Questions put to a nanobody on a winged helix-turn-helix surface

What surface does this binder cover? The target is a winged helix-turn-helix transcriptional regulator from Actinomycetes, a member of a fold family best known for binding DNA. The binder is a nanobody, a single antibody domain that reaches its target mainly through three variable loops, CDR1, CDR2 and CDR3. It lies against a largely helical patch where small and greasy side chains sit among several positively charged arginines. Structures and outcomes alike are computed: each effect comes from a structure prediction model's own estimate of the interface, and no experiment has confirmed any of them.

The target sequence: MSAPSTRPPSATGAPDATGPGCGPEPGGSDSLSEAFWSVARTLRRSTQLALAPWEVSPSQVRALSVLTRHGDQRLGALADHLHIAPRSATEVVDGLQERGLVDRRADPDDRRATVVTLTAAGHDAVAAIGAARSAEADRFFAVLDERDRHELARLLRLLQPARTDR

The starting nanobody: QVQLVESGGGLVQPGGSLRLSCAASGFTISDQGMSWVRQAPGEGFEWVSSINKKGSTLDGDSAKGRFTTSRDDAKNTLYLQMSNLQPEDTGVYYCATLNPEDEFGLWFSWGQGTQVTVSS

Which contacts does the starting design make? Residues are counted sequentially along each chain, not by an antibody numbering scheme. In CDR3, the binder's Leu106 packs against target Val61, Ser65, Val126 and Ile129, while Phe108 covers Val126 and Gly130. Leu98 rests on Arg69, Trp107 lies on Arg133, and Asp102 forms a salt bridge with that same Arg133. The framework helps too: Val37 touches Ala127, Phe45 touches Ala131, Trp110 packs on Gly130 and Ala131, and Trp47 packs on His123 while its backbone hydrogen-bonds to Asp124. This design is the first parent, the running best against which each trial is compared.

What does a methyl group do in CDR1? The mutation is Gly33Ala, at a position where the parent's glycine has no steady contact with the target. It is predicted to improve binding, and Ala33 is carried forward. The new side chain only grazes target Thr68 and Arg69, and the salt bridge between Asp102 and Arg133 disappears from the model. The contacts therefore don't account for the gain.

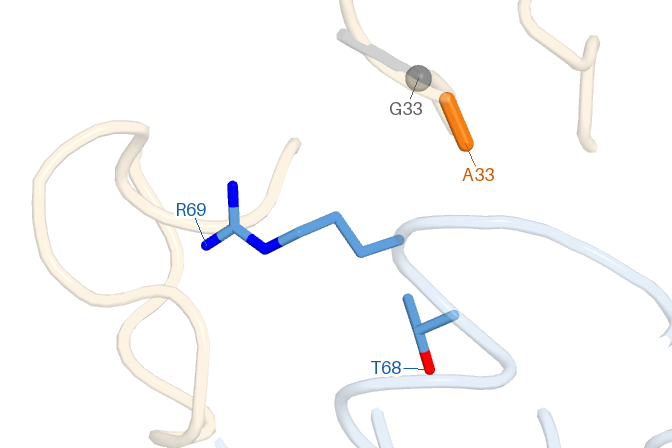
Gly33Ala in close-up, with the old side chain in gray, the new one in orange, and target residues Thr68 and Arg69 in blue. Throughout, dashed lines are the polar contacts of just the one model drawn; the text follows the consensus of the predictions, so the two can differ.

Can the middle of CDR3 take a proline? Glu101Pro replaces a charged residue that makes no steady contact in the parent. The mutation is predicted to impair binding severely, so the parent stays. The model no longer places the binder dependably on the target. Proline is rigid, and it may disturb the shape of the loop, since no direct contact of Glu101 is there to be lost.

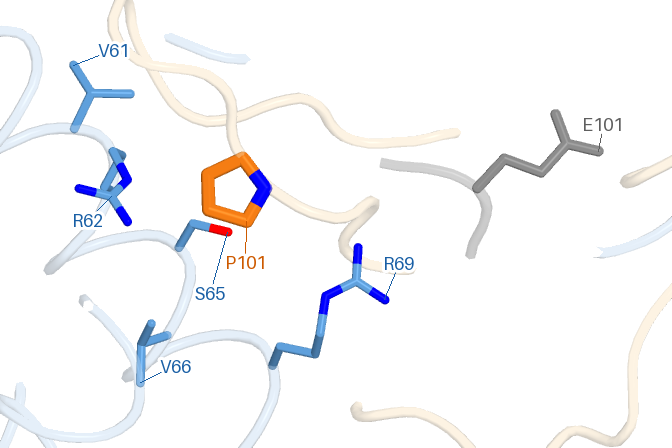
Glu101Pro in close-up, laid onto the earlier design's pose, with target residues Val61, Arg62, Ser65, Val66 and Arg69.

What if Leu98 carries a negative charge? In the parent, this CDR3 leucine packs on target Ser65, Thr68 and Arg69, and Leu98Asp puts an acid beside that arginine. Binding is predicted to be greatly impaired, and the mutation is dropped. No reliable placement of the binder remains. Charge attraction to Arg69 evidently does not rescue the model, perhaps because aspartate gives up leucine's nonpolar surface.

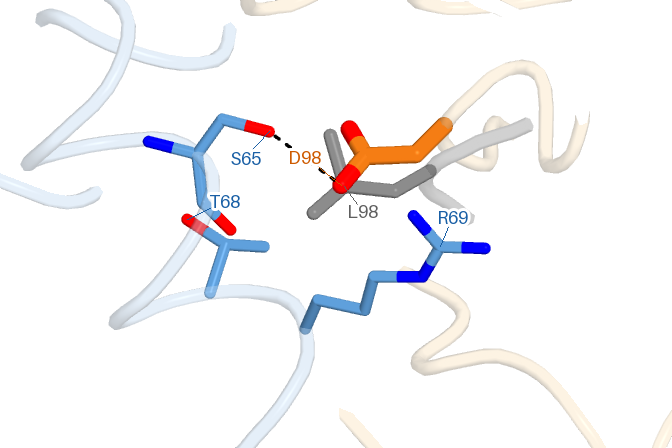
Leu98Asp in close-up, with target residues Ser65, Thr68 and Arg69.

Do slightly different greasy side chains serve as well? Two mutations arrive together: Leu98Ile, at the residue on Ser65, Thr68 and Arg69, and Leu106Val, at the residue packed against Val61, Leu64, Ser65, Val126 and Ile129. The pair is predicted to impair binding by a wide margin, and the parent is kept. The modelled binding position becomes untrustworthy. Valine is smaller than leucine and may fill the greasy patch less well, but the trial cannot say which change does the harm.

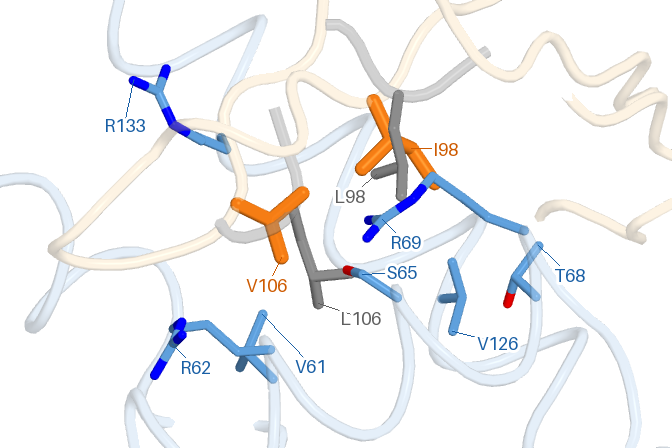
Leu98Ile and Leu106Val in close-up, with target residues Val61, Arg62, Ser65, Thr68, Arg69, Val126 and Arg133.

Would a large aromatic ring cover more at position 98? Leu98Trp swaps the leucine on Ser65, Thr68 and Arg69 for a much bulkier nonpolar residue. A large impairment of binding is predicted, and the parent is unchanged. Again the model finds no placement it can trust. Tryptophan is probably too big for the space leucine occupies.

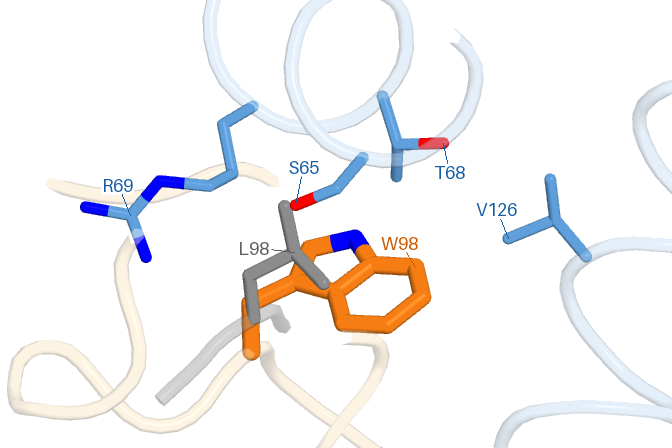
Leu98Trp in close-up, with target residues Ser65, Thr68, Arg69 and Val126.

What about a polar side chain of moderate size there? Leu98Gln again replaces the leucine that packs on Ser65, Thr68 and Arg69. The mutation is predicted to impair binding, plainly but less drastically than aspartate or tryptophan, and it is not kept. Gln98 still packs on Thr68 and Arg69, and its side chain hydrogen-bonds to Ser65 and to the backbone of Arg69. Asp102 regains its salt bridge with Arg133, yet backbone hydrogen bonds from Asp102 and Glu103 are lost. The new polar contacts seem not to repay the loss of a nonpolar side chain.

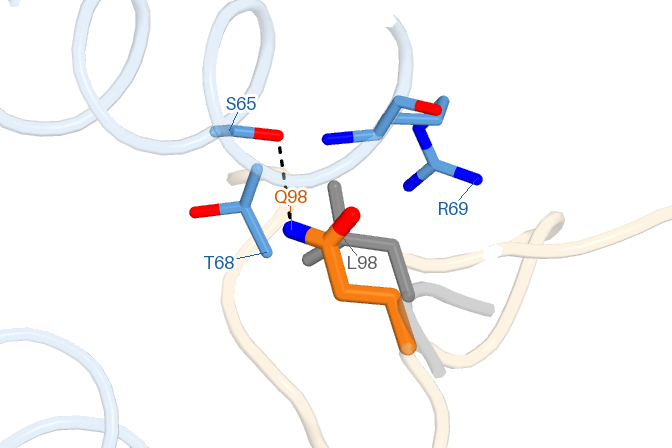
Leu98Gln in close-up, with target residues Ser65, Thr68 and Arg69.

Does the binder need its tryptophan near the end of CDR3? Trp107Gly removes the whole side chain that packs on target Arg133. The mutation is predicted to improve binding by a large margin, and Gly107 joins the parent. Contact with Arg133 shrinks to a touch at position 107, but Asp102 now forms a salt bridge with that arginine. Removing the bulk may leave Arg133 freer to pair with the oppositely charged aspartate.

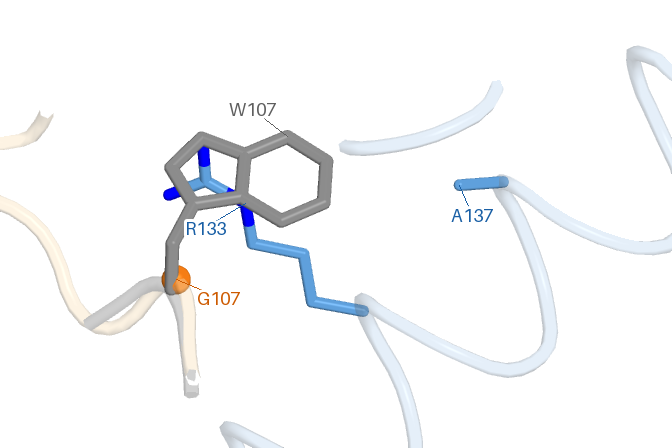
Trp107Gly in close-up, with target residues Arg133 and Ala137.

Can CDR2 contribute more? Two mutations are made at once: Asn52Tyr, where asparagine has no steady contact, and Leu58Ser, where leucine packs on target His123. Together they are predicted to improve binding, and both are carried forward. Tyr52 now packs on His70 and Gly71, Ser58 touches nothing steadily, and Ala33 settles onto Arg69. The new aromatic contact is a likely contributor, though the trial does not separate the two changes.

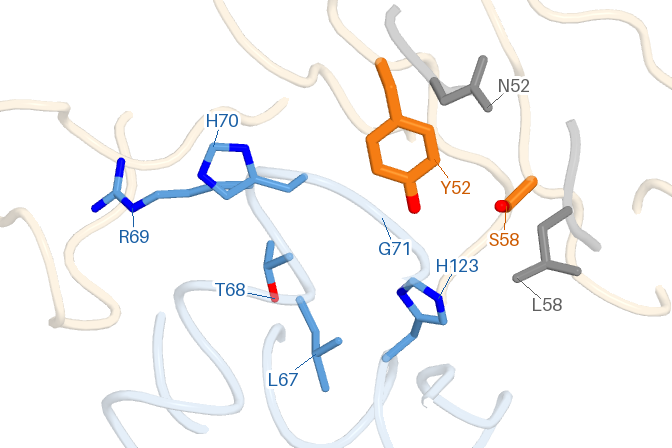
Asn52Tyr and Leu58Ser in close-up, with target residues Leu67, Thr68, Arg69, His70, Gly71 and His123.

How does the arginine-lined side of the patch respond to more acid? Pro100Glu changes a CDR3 residue packed on Arg163, and Phe104Asp changes one packed on Arg62, Val66, His81 and Leu82. Predicted binding is essentially unchanged, and the parent stands. Glu100 only skims Arg69 and Arg163, while Asp104 keeps just its contact with Arg62. Negative charge near arginines may offset the lost packing.

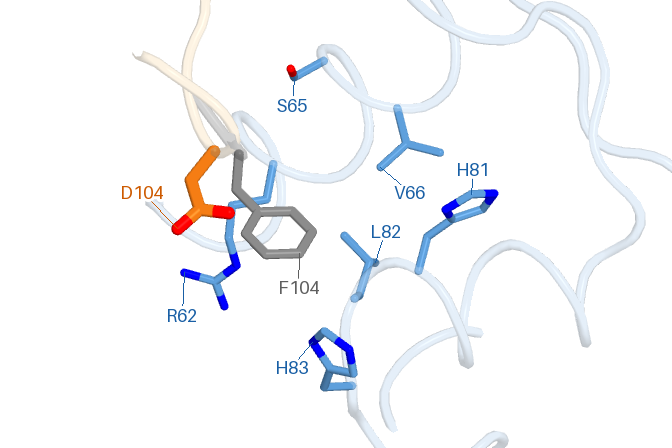
Phe104Asp in close-up, with target residues Arg62, Ser65, Val66, His81, Leu82 and His83.

Is there more to win at position 33? Ala33Tyr enlarges the CDR1 alanine that packs on Arg69. No real change in binding is predicted, so alanine stays. Tyr33 reaches Thr68 as well as Arg69, and the backbone of Leu98 gains a hydrogen bond to Arg69. The extra contact brings no visible benefit.

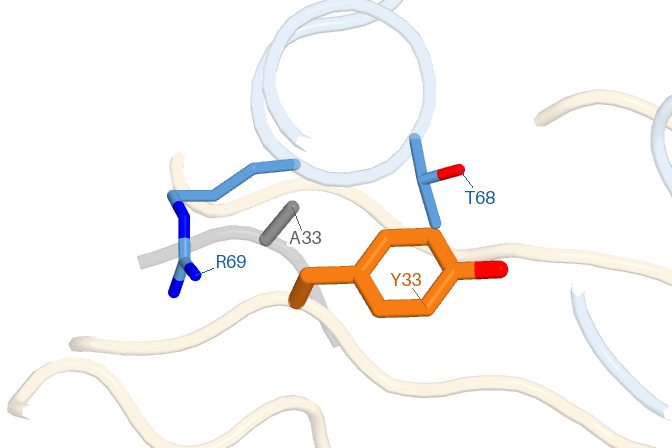
Ala33Tyr in close-up, with target residues Thr68 and Arg69.

What do two glutamines do? Thr28Gln alters a CDR1 residue that only brushes Arg166, and Pro100Gln alters the CDR3 proline on Arg163. The combination is predicted to bind about as well as the parent, which is retained. Gln100 hydrogen-bonds to Arg163, Gln28 has no steady contact, and several backbone hydrogen bonds in CDR3 are exchanged for others. Gains and losses appear to balance.

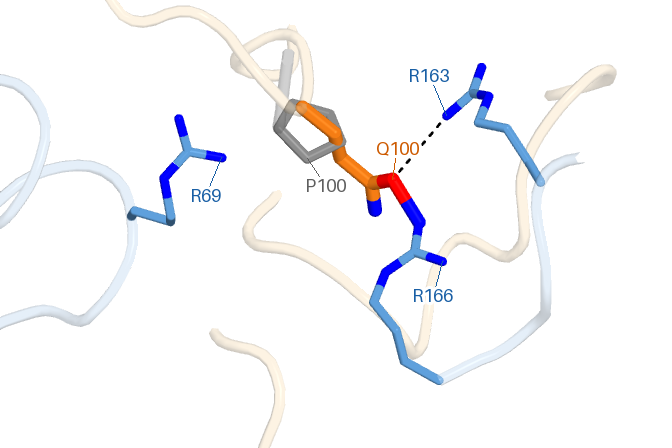
Pro100Gln in close-up, with target residues Arg69, Arg163 and Arg166.

Can a positive charge replace the CDR2 aromatic? Tyr52Arg changes the residue packed on His70 and Gly71. It comes with Asp102Glu, at the residue that holds Arg133 by a salt bridge and Arg69 through its backbone. The pair is predicted to impair binding, and neither is adopted. Glu102 keeps both contacts, whereas Arg52 only grazes Gly71. Lost aromatic packing is the more visible suspect, although the two changes are not tested apart.

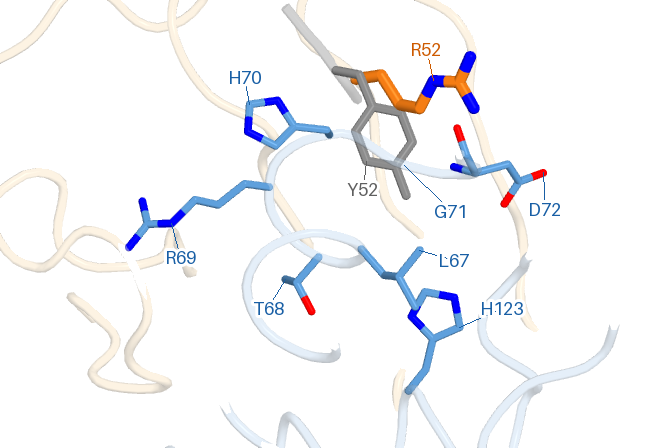
Tyr52Arg in close-up, with target residues Leu67, Thr68, Arg69, His70, Gly71, Asp72 and His123.

What does aspartate do at position 104 on its own? Phe104Asp replaces the ring that packs on Arg62, Val66, His81 and Leu82. Binding is predicted to hold level, and phenylalanine remains in the parent. Asp104 forms a salt bridge with Arg62 but loses the other three neighbors, and Glu103 loses a backbone hydrogen bond to Ser65. A charge pair seems to make up for the nonpolar contact given away.

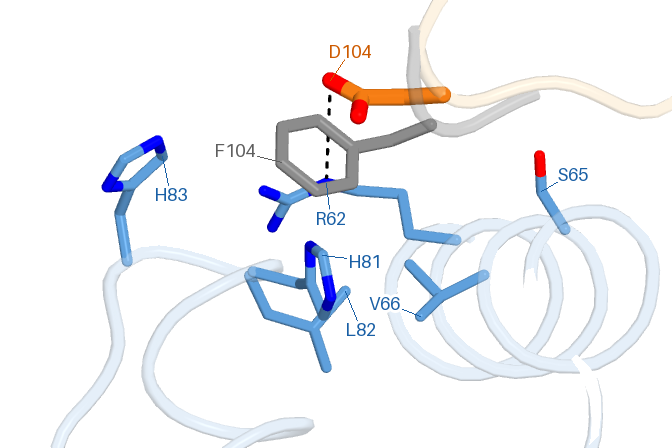
Phe104Asp in close-up, with target residues Arg62, Ser65, Val66, His81, Leu82 and His83.

Can the CDR3 tip be rearranged? Glu101Asp shortens an acid that packs on Arg163, and Gly105Asn adds a side chain where glycine's backbone hydrogen-bonds to Ser65. The outcome is predicted to be no different from the parent, which stays in place. Asp101 merely skims Arg163 and Arg166. Asn105 packs on Arg133 and its backbone bonds to both Ser65 and Arg133, but Asp102 loses its salt bridge with Arg133. One contact with that arginine appears to stand in for another.

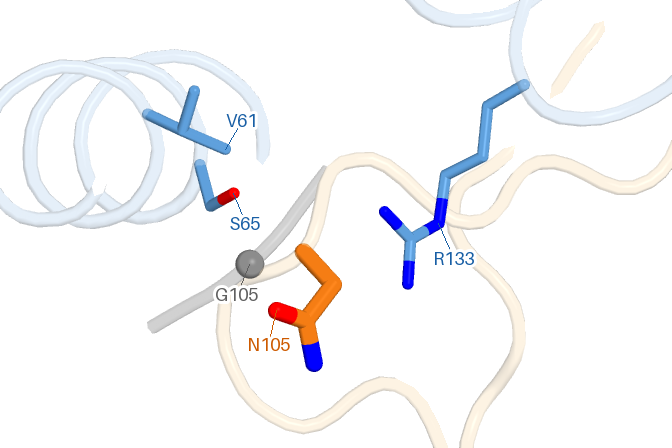
Gly105Asn in close-up, with target residues Val61, Ser65 and Arg133.

Does position 98 accept proline? Leu98Pro replaces the leucine that, in the current parent, packs on Thr68 and Arg69. Binding is predicted to stay about the same, and leucine is kept. Pro98 still packs on Arg69 but not Thr68, while Leu106 gains contact with Val126. Proline is compact and nonpolar, which may be why it is tolerated.

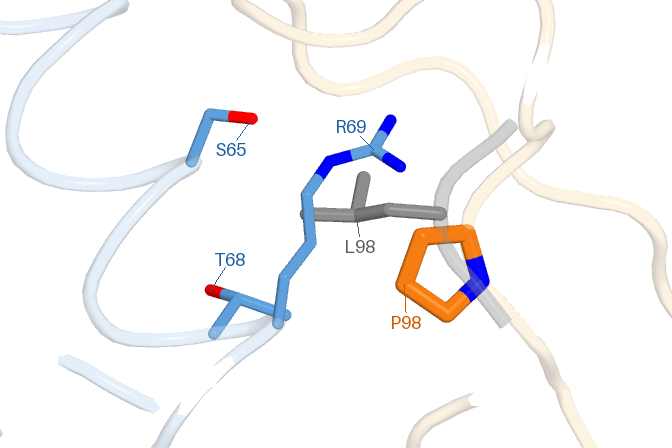
Leu98Pro in close-up, with target residues Ser65, Thr68 and Arg69.

Would a polar side chain suit position 33? Ala33Gln extends the alanine on Arg69. The mutation is predicted to leave binding where it was, and it is set aside. Gln33 packs on Thr68 and Arg69, much as tyrosine does there. Reaching further again adds nothing that shows.

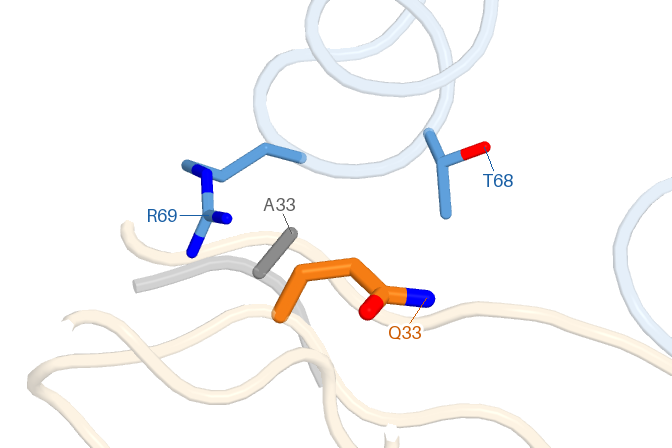
Ala33Gln in close-up, with target residues Thr68 and Arg69.

What remains if the CDR2 ring is cut back? Tyr52Ala trims the residue on His70 and Gly71, and Phe27Ile changes a CDR1 residue with no steady target contact. Together they are predicted to impair binding, and the parent is unchanged. Ala52 touches nothing steadily, and neither does Ile27. The missing aromatic packing is a plausible cause, but an indirect effect of Phe27Ile cannot be excluded.

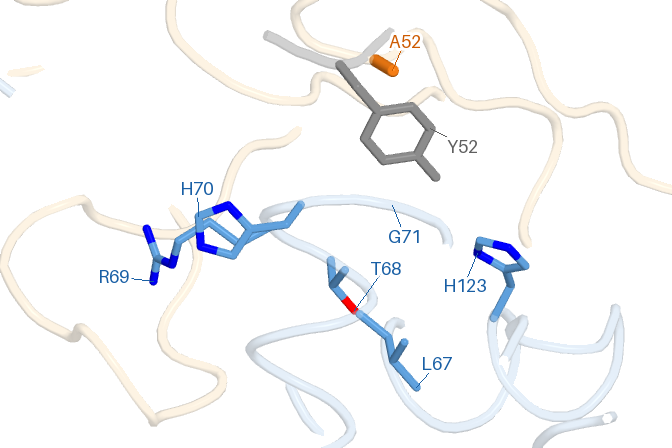
Tyr52Ala in close-up, with target residues Leu67, Thr68, Arg69, His70, Gly71 and His123.

And glutamate alone at position 100? Pro100Glu replaces the proline packed on Arg163. Predicted binding barely moves, and proline stays. Glu100 only brushes Arg69 and Arg163. Glu103 gains a salt bridge with Arg44, and Phe104 now packs on Arg44 and Thr47, while backbone hydrogen bonds from Asp102 and Glu103 are lost. The loop seems to trade one set of contacts for another of similar worth.

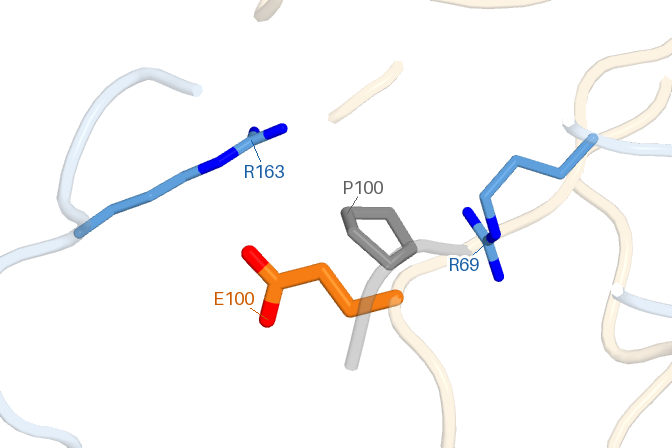
Pro100Glu in close-up, with target residues Arg69 and Arg163.

Which design stands as the overall best? It is the parent carrying Gly33Ala, Asn52Tyr, Leu58Ser and Trp107Gly, and it is predicted to bind far better than the starting design.

The best design: QVQLVESGGGLVQPGGSLRLSCAASGFTISDQAMSWVRQAPGEGFEWVSSIYKKGSTSDGDSAKGRFTTSRDDAKNTLYLQMSNLQPEDTGVYYCATLNPEDEFGLGFSWGQGTQVTVSS

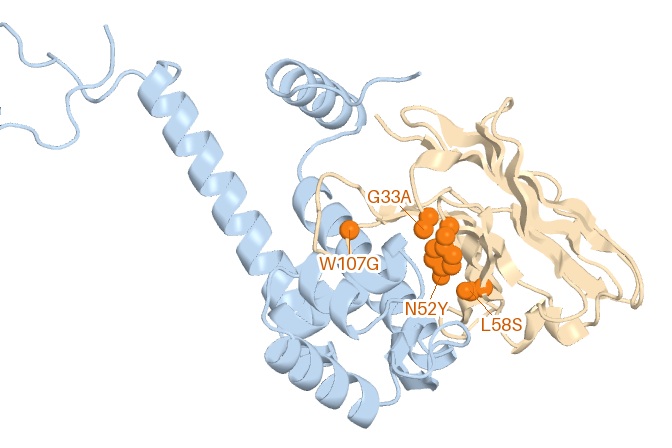
The whole complex of the best design, with the target in pale blue, the binder in pale orange, and the side chains that differ from the start as orange spheres.

What, then, does this target want from a binder? The predictions favor a CDR3 that lays nonpolar side chains over the helices: Leu106 on Val61, Ser65 and Ile129, and Phe108 on Val126 and Gly130. Position 98, beside Thr68 and Arg69, favors a compact nonpolar residue. Leucine serves, and proline matches it in the later parent, while aspartate, glutamine and tryptophan all do worse in the earlier one. At position 52, an aromatic residue facing His70 and Gly71 looks valuable, though every change there came with a partner. Small residues suit positions 33 and 107: alanine is enough at 33, where longer side chains add nothing, and glycine is much preferred to tryptophan at 107. An acid at position 102 can pair with Arg133, but that bridge comes and goes without tracking the outcome. Positions 100 and 104 are forgiving, with acidic or polar replacements holding level near the target's arginines. The things to avoid are charge or great bulk at position 98, proline at position 101, and the loss of the ring at position 52. The framework contacts from Val37, Phe45, Trp47 and Trp110 persist in the best design but are never varied, so their importance remains open.